Substitutions in a minibinder against a Desulfurococcaceae transcriptional regulator

The target is a transcriptional regulator from a Desulfurococcaceae archaeon, possibly a single domain of it.

Target sequence: MSSLSPLQCEKFTRELMPALRAALAITMVREYGLSVYRTAKLLDIAPAAVSNYLAERRSNKKLVRKLLEDKKYAIYVKEYSMKIIRNEIRVDEVMCFFCKLFYE

Starting minibinder sequence: SEEEIADQRQLIRAMKAMIRWAKRFLRELQREVRSYRRAAAEEGSEEEAEELREKAEESRQQANFVRFLIRKERREVRKAKRRLRRLERAAS

Folding the sequences together gives this model.
Amino acid sequence: MSSLSPLQCEKFTRELMPALRAALAITMVREYGLSVYRTAKLLDIAPAAVSNYLAERRSNKKLVRKLLEDKKYAIYVKEYSMKIIRNEIRVDEVMCFFCKLFYE
Amino acid sequence: SEEEIADQRQLIRAMKAMIRWAKRFLRELQREVRSYRRAAAEEGSEEEAEELREKAEESRQQANFVRFLIRKERREVRKAKRRLRRLERAAS
Repeated sequence: MSSLSPLQCEKFTRELMPALRAALAITMVREYGLSVYRTAKLLDIAPAAVSNYLAERRSNKKLVRKLLEDKKYAIYVKEYSMKIIRNEIRVDEVMCFFCKLFYE
Repeated sequence: SEEEIADQRQLIRAMKAMIRWAKRFLRELQREVRSYRRAAAEEGSEEEAEELREKAEESRQQANFVRFLIRKERREVRKAKRRLRRLERAAS
């Protein structure tokens, strides 16, 4: 992670982090059957943000679809959403893993 | 408590949903391996055939990782079911 350029860091924060939150939220609700409220608590975001992600608002739809469907990313989204649910990893640690995966 | 029992049941359902998804994903990866291997066998260029075999190997390794995750998640389901029985007994 410490090898990210300033430009990559900005793109990570602006583009990837919101798309990752959306992908995790969608997985928790639609695939795993959690409530919007519990999903919001697990991800440390407002329930309205989860609702917006489920409606495909306020997120980069193309990047979210890539995270959910591209086999390079999809298995890790499923795995890490479950690890968050089981309290085995923090959301910020998941973000760090995906930054490495996405930019290397 | 009743809340803890409900939470544990939800967790078990979520883990089973993950396993169902992973089994579908595994089948897709296995089909991909066969597809790349068939394409490599039909390719006239040895350089291009080798690239296709490398892609098949990548999909095969990913399939092996998914198999590992399914086994791990099944163990987690068993653990969660044991905890659920303990919670139910304590509440009776």

Every structure and every effect described here is a computational prediction, and nothing has been measured in the lab.

Round 1. The substitution L11Y, in the binder's first helix, leaves predicted affinity essentially unchanged. Leu11 only grazes the target's Met82, Ile85 and Arg86. The longer tyrosine rests against Ile85 and Arg86 and forms a hydrogen bond with the arginine. These added contacts bring no evident benefit, which suggests that the position is peripheral. The starting design remains the parent sequence, the one on which the next substitution is made.

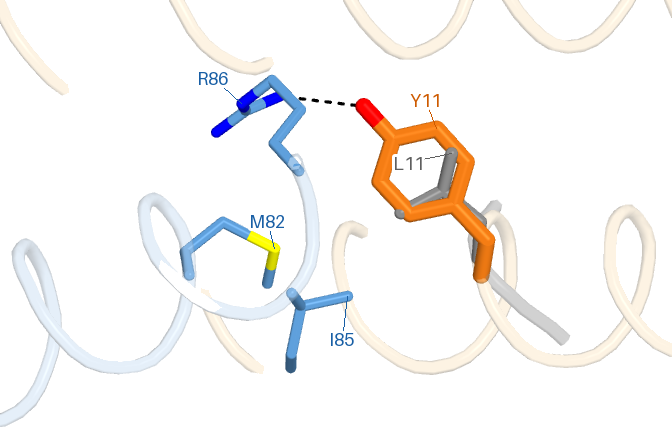
L11Y beside the target's Met82, Ile85 and Arg86, with the old side chain in gray, the new one in orange and target residues in blue. Here and below, any dashes link polar atoms that lie close in one sampled model; the discussion ignores those that don't recur across predictions.

Round 2. L69H, in the second helix, is predicted to impair binding. Leu69 lies against the target's Ile75 and Glu79, whereas histidine keeps only the Glu79 contact. The binder's Phe25 also loses Ile75, while its Leu29 picks up the target's Lys71. A polar imidazole ring is probably a poorer neighbour than leucine for the hydrophobic surface around Ile75. Leu69 stays.

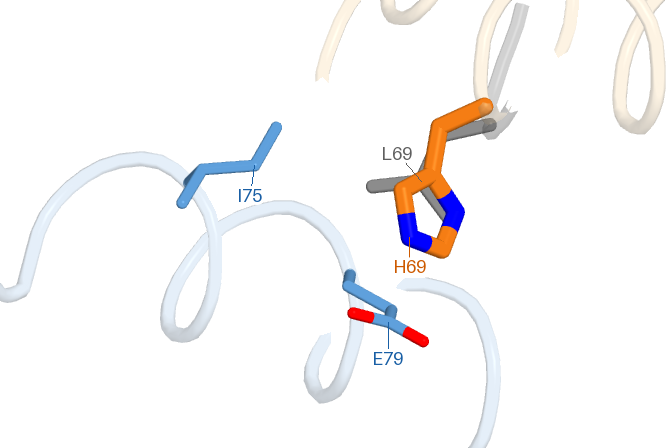
L69H with the target's Ile75 and Glu79.

Round 3. With F25Q, in the first helix, predicted affinity falls sharply. The ring of Phe25 covers the target's Lys71 and Ile75, but glutamine only brushes Lys71. The binder's Trp21 also loses its contact with the target's Glu31. New interactions appear, from the binder's Gln10 to the backbone of the target's Gly33 and from the binder's Glu28 and Leu29 to Lys71, yet they do not compensate. Glutamine seems to give up the ring's packing without supplying anything useful in its place. The substitution is dropped.

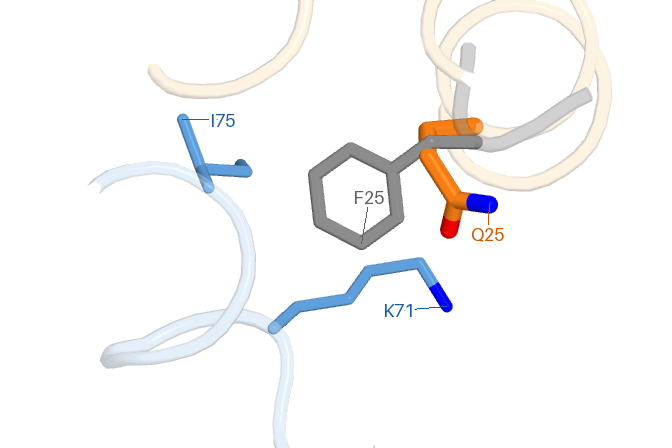
F25Q with the target's Lys71 and Ile75.

Round 4. M18N, also in the first helix, ranks lower than the parent sequence. Met18 stretches across the target's Tyr32, Glu79 and Met82. Asparagine touches and hydrogen-bonds to Tyr32 but no longer reaches the others. The surrounding contacts shift too, and the salt bridge from the binder's Glu32 to the target's Lys71 is among the losses. The likely lesson is that a hydrogen bond from a short polar group cannot replace methionine's long nonpolar surface here. Met18 is retained.

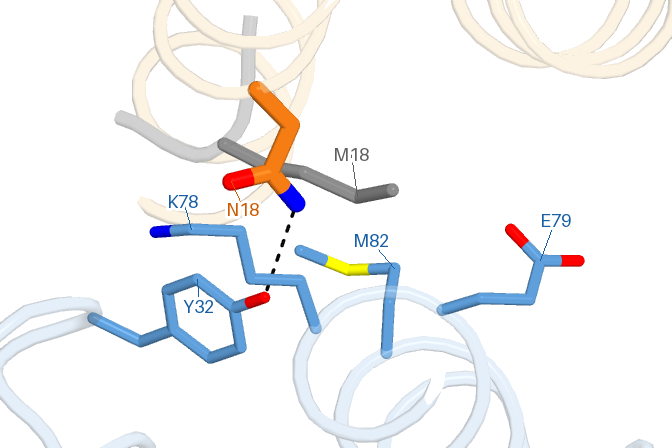
M18N among the target's Tyr32, Lys78, Glu79 and Met82.

Round 5. Predicted affinity decreases with W21F. Trp21, in the first helix, sits against the target's Glu31, Ala74, Ile75 and Lys78. Phenylalanine preserves most of this packing but falls short of Glu31. Both side chains are aromatic, so the difference plausibly comes from the breadth of the indole, which spans more of the site than a phenyl ring can. The parent sequence keeps Trp21.

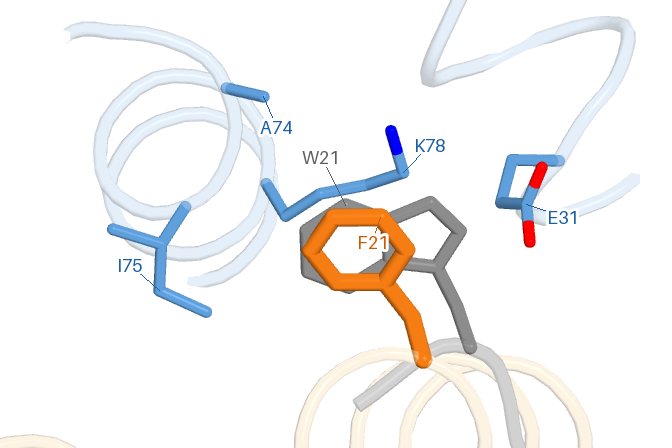
W21F with the target's Glu31, Ala74, Ile75 and Lys78.

Round 6. E51A, in the second helix, makes no appreciable difference to predicted binding. Neither glutamate nor alanine has any persistent contact with the target. Removing a negative charge at this distance from the interface appears to matter little, and the substitution is not carried forward.

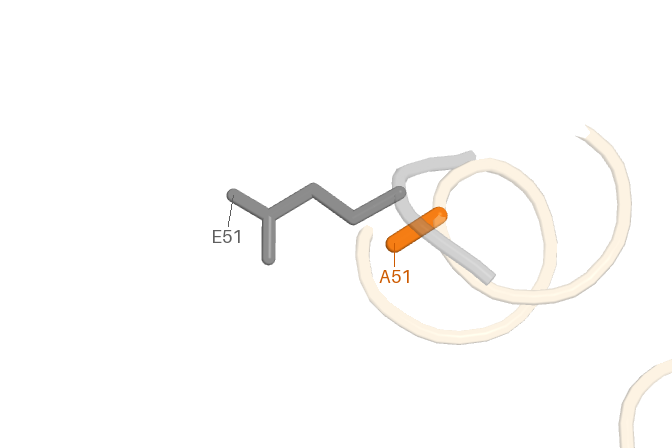
E51A, with no target residue near enough to be drawn.

Round 7. F25K is predicted to improve binding. The packing of Phe25 against the target's Lys71 and Ile75 gives way to a lysine that only skims the target's Glu69 and Ile75. Elsewhere, the binder's Gln62 settles against Lys71 and its Glu76 against the target's Arg86, while its Leu69 loses Ile75. A positive charge near the target's Glu69 could help, and would distinguish lysine from the glutamine of round 3, but no salt bridge is seen. The contacts do not fully explain the gain. The F25K variant becomes the parent sequence.

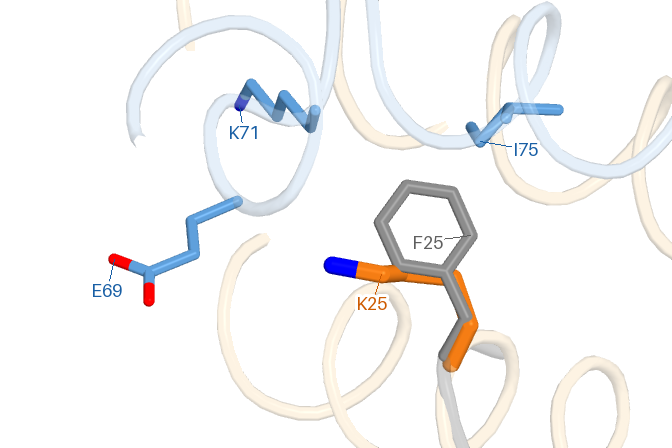
F25K with the target's Glu69, Lys71 and Ile75.

Round 8. M18F is predicted to diminish binding relative to the new parent sequence. Phenylalanine keeps the target's Tyr32 and reaches Lys78, but gives up methionine's contacts with Glu79 and Met82. The binder's Trp21 loses the target's Ala74, and its Met15 gains Arg86. Hydrophobicity alone is apparently not enough at position 18, where a rigid ring may be unable to follow the path of a slender, flexible chain. Met18 stays.

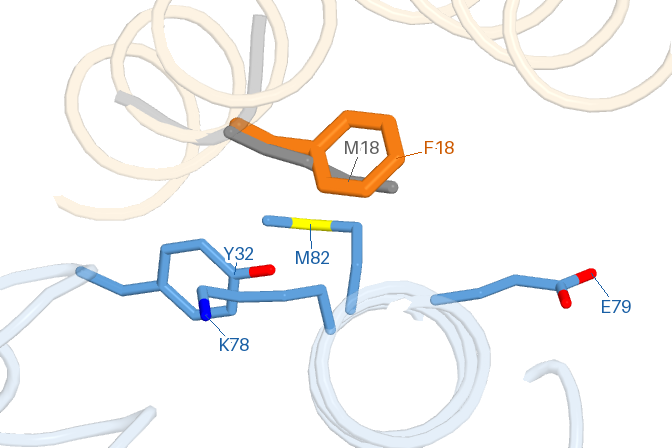
M18F among the target's Tyr32, Lys78, Glu79 and Met82.

Round 9. M18R ranks far lower than the parent sequence. The variant has no reliably predicted placement on the target, so there are no new contacts to compare with those of Met18. Arginine is long and flexible, as methionine is, but it would bring a bulky charged group between the target's Tyr32 and Met82, close to Lys78. The cost of burying that charge is a reasonable, though unconfirmed, explanation. The variant is set aside.

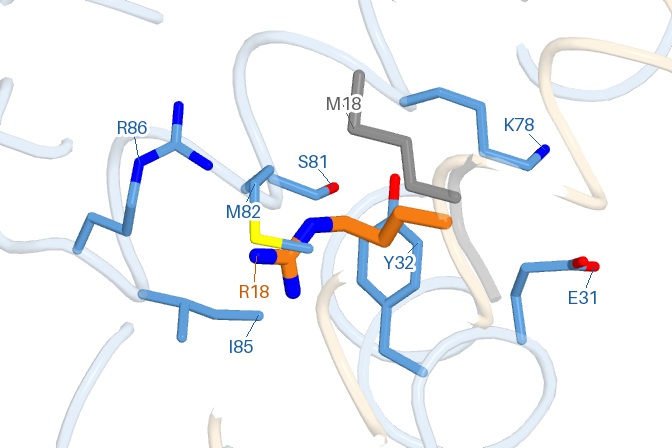
M18R laid onto the earlier design's pose, with the target's Glu31, Tyr32, Lys78, Ser81, Met82, Ile85 and Arg86.

Round 10. Predicted affinity rises with F65Y, in the second helix. In the parent sequence, Phe65 lies against the target's Ile75 and Tyr76. Tyrosine holds on to both and extends to the target's Glu79, with which it forms a hydrogen bond. The binder's Trp21 loses Ala74, but the balance is still favorable. The gain probably comes from giving a nearby carboxylate a hydroxyl partner while leaving the aromatic packing intact. The parent sequence now carries both F25K and F65Y.

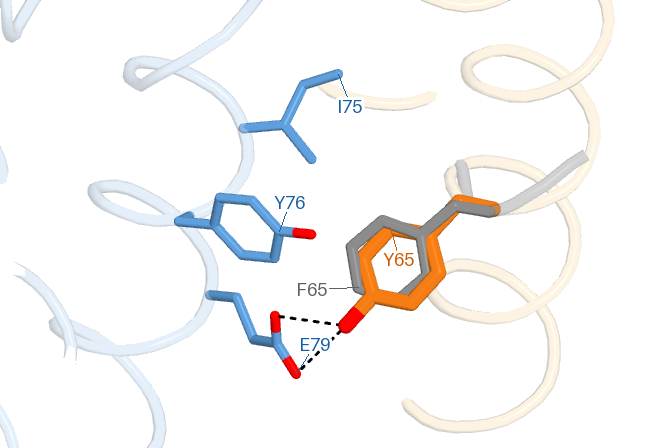
F65Y with the target's Ile75, Tyr76 and Glu79.

Round 11. K25N is predicted to impair binding. Lysine and asparagine each make only glancing contact with the target's Ile75, so the visible differences lie elsewhere. The binder's Ser59 loses a hydrogen bond to the target's Lys71, its Gln62 trades packing on that lysine for a hydrogen bond to its backbone, and its Trp21 regains Ala74. Both neutral amides tried at position 25 fare worse than the residues they replace, hinting that lysine's charge or length matters, perhaps indirectly. Lys25 is kept.

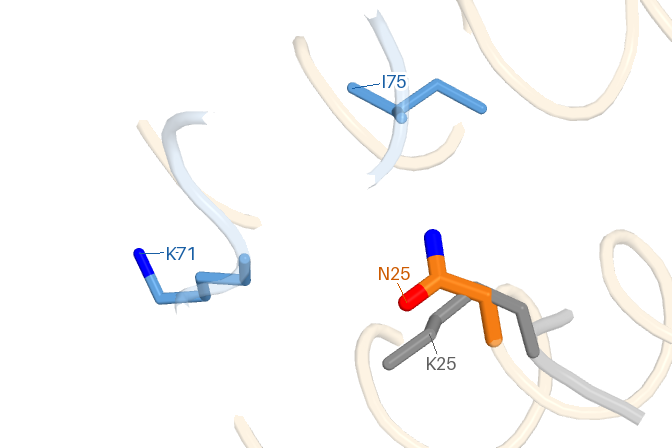
K25N with the target's Lys71 and Ile75.

Round 12. With M18T, predicted affinity drops steeply. No dependable bound arrangement emerges for this variant, so the reason has to be inferred from the parent sequence. Threonine is probably too short to span the target's Tyr32, Glu79 and Met82 as Met18 does, and its branching at the beta carbon suits a helix less well. The parent sequence is unchanged.

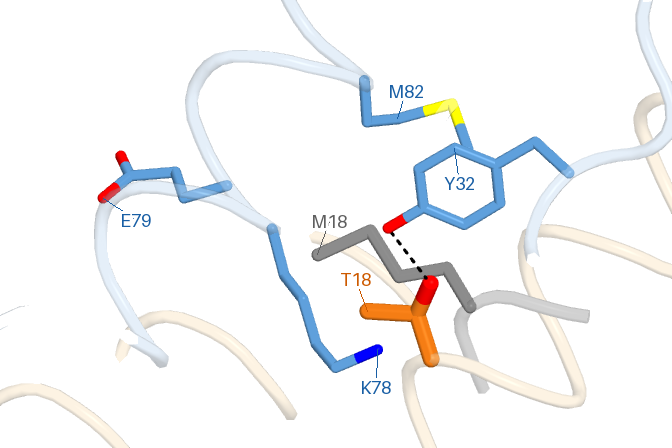
M18T with the target's Tyr32, Lys78, Glu79 and Met82.

Round 13. L29A, in the first helix, ranks lower. Leu29 is only in light contact with the target's Lys71 and Ile75, and alanine has no lasting contact at all. The binder's Ser59 and Gln62 both let go of Lys71, and its Ala17 leaves the target's Tyr32. Gains by the binder's Leu11, Trp21 and Leu69 do not offset this. Leu29 may help hold the binder's helices in position around Lys71, a role that its slight direct contact would understate. The leucine stays.

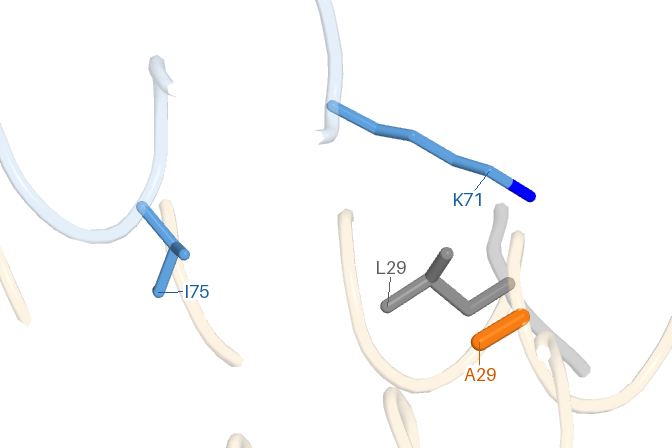
L29A with the target's Lys71 and Ile75.

Round 14. M18E is predicted to diminish binding severely. Glutamate still lies against the target's Tyr32 and Met82, but the Glu79 contact is gone. The binder's Ala17 also loses Tyr32, while its Leu11 gains Arg86 and its Trp21 gains Ala74. A carboxylate in this largely nonpolar spot would be costly to strip of water and might be repelled by the target's Glu79. Together with round 9, this suggests that the site tolerates neither sign of charge. Met18 is retained.

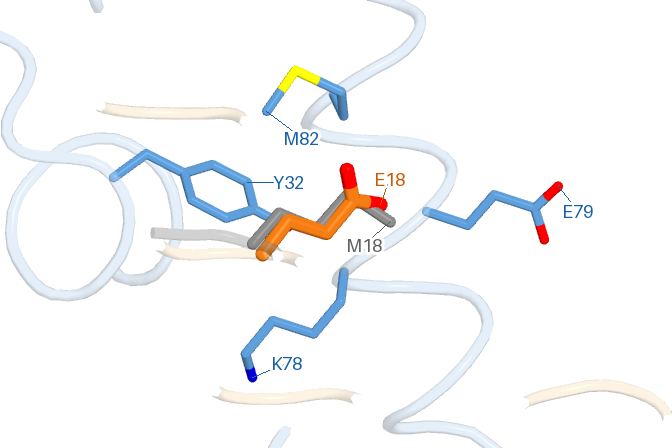
M18E among the target's Tyr32, Lys78, Glu79 and Met82.

Round 15. L11I ranks about level with the parent sequence. Leucine grazes the target's Met82, Ile85 and Arg86, and isoleucine just as lightly touches Arg38 and Ile85. As with tyrosine in round 1, the position seems to accept a different shape without reward or penalty. Leu11 remains.

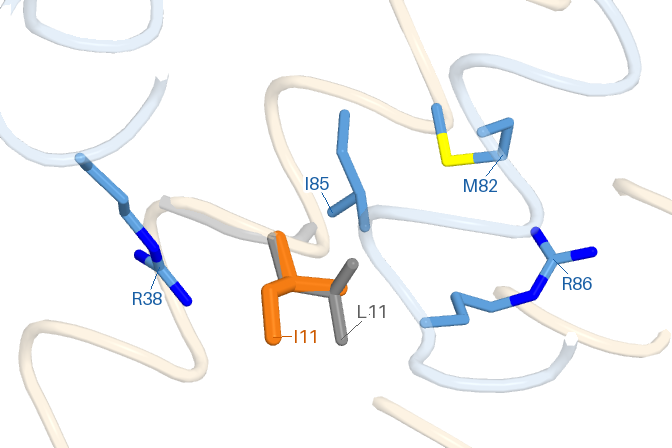
L11I with the target's Arg38, Met82, Ile85 and Arg86.

Round 16. Predicted affinity holds steady with E76L, in the second helix. The binder's Glu76 rests against the target's Arg86 and lies close to the like-charged Glu88. Leucine keeps the Arg86 contact and removes that pairing of negative charges. The repulsion may be weak, or its relief may be cancelled by lost attraction to the arginine. The substitution is not adopted.

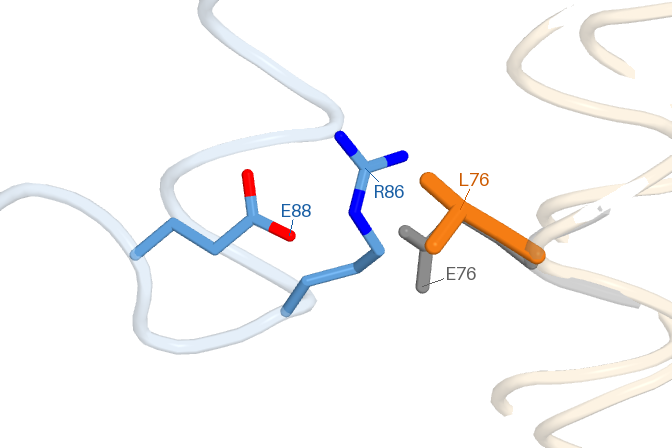
E76L with the target's Arg86 and Glu88.

Round 17. A14L, in the first helix, brings a large decrease in predicted affinity. Ala14 sits directly against the target's Tyr32, whereas the leucine variant cannot be placed on the target with confidence. The two surfaces probably meet so closely here that a methyl group fits and a leucine forces them apart. Ala14 is kept.

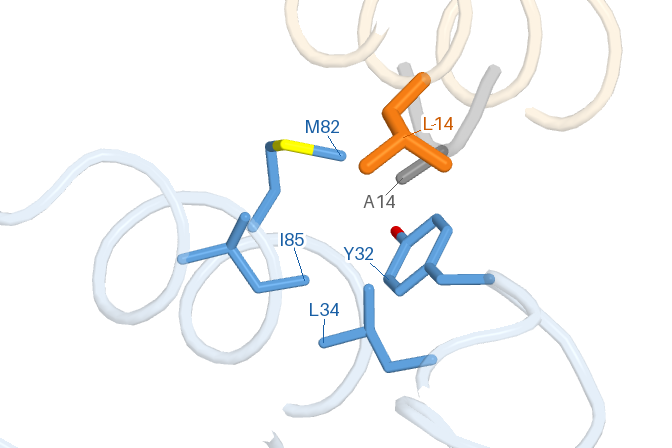
A14L with the target's Tyr32, Leu34, Met82 and Ile85.

The best design overall is the one from round 10, carrying F25K and F65Y. It ranks far higher than the starting design, and its interface is predicted with confidence.

Final sequence: SEEEIADQRQLIRAMKAMIRWAKRKLRELQREVRSYRRAAAEEGSEEEAEELREKAEESRQQANYVRFLIRKERREVRKAKRRLRRLERAAS

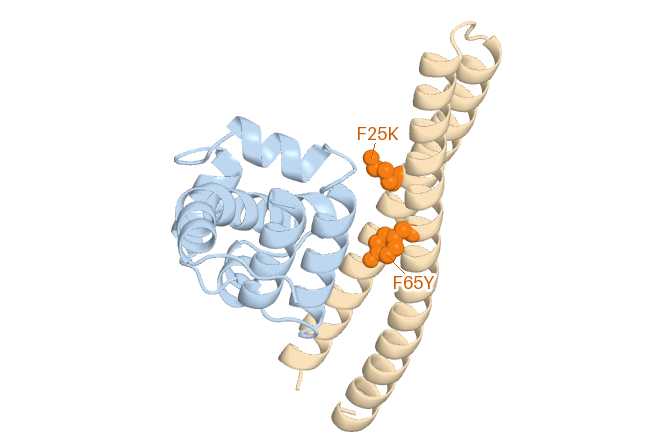
The whole final complex, with the target in pale blue, the binder in pale orange and the side chains that differ from the start as orange spheres.

Against this target, the predictions favor a closely fitted, mostly nonpolar centre on the binder's first helix. Position 14 is best left small against the target's Tyr32. Position 18 prefers methionine, which spans the target's Tyr32, Glu79 and Met82, over every polar, charged or aromatic replacement tried. Position 21 prefers the broad ring of tryptophan against the target's Glu31, Ile75 and Lys78. Further along, lysine is favored at 25 and leucine at 29, although neither makes much direct contact.

On the second helix, the predictions favor tyrosine at 65, which combines packing on the target's Ile75 and Tyr76 with a hydrogen bond to Glu79, and leucine over histidine at 69. Modelled salt bridges join the binder's Arg24, Glu32, Lys72 and Glu73 to the target's Glu31, Lys71, Glu88 and Arg86, respectively, but their individual value is untested. Binder positions 11, 51 and 76 are indifferent to the substitutions tried. The changes that the predictions most disfavor are added bulk at 14, a charged residue or threonine at 18, and glutamine at 25.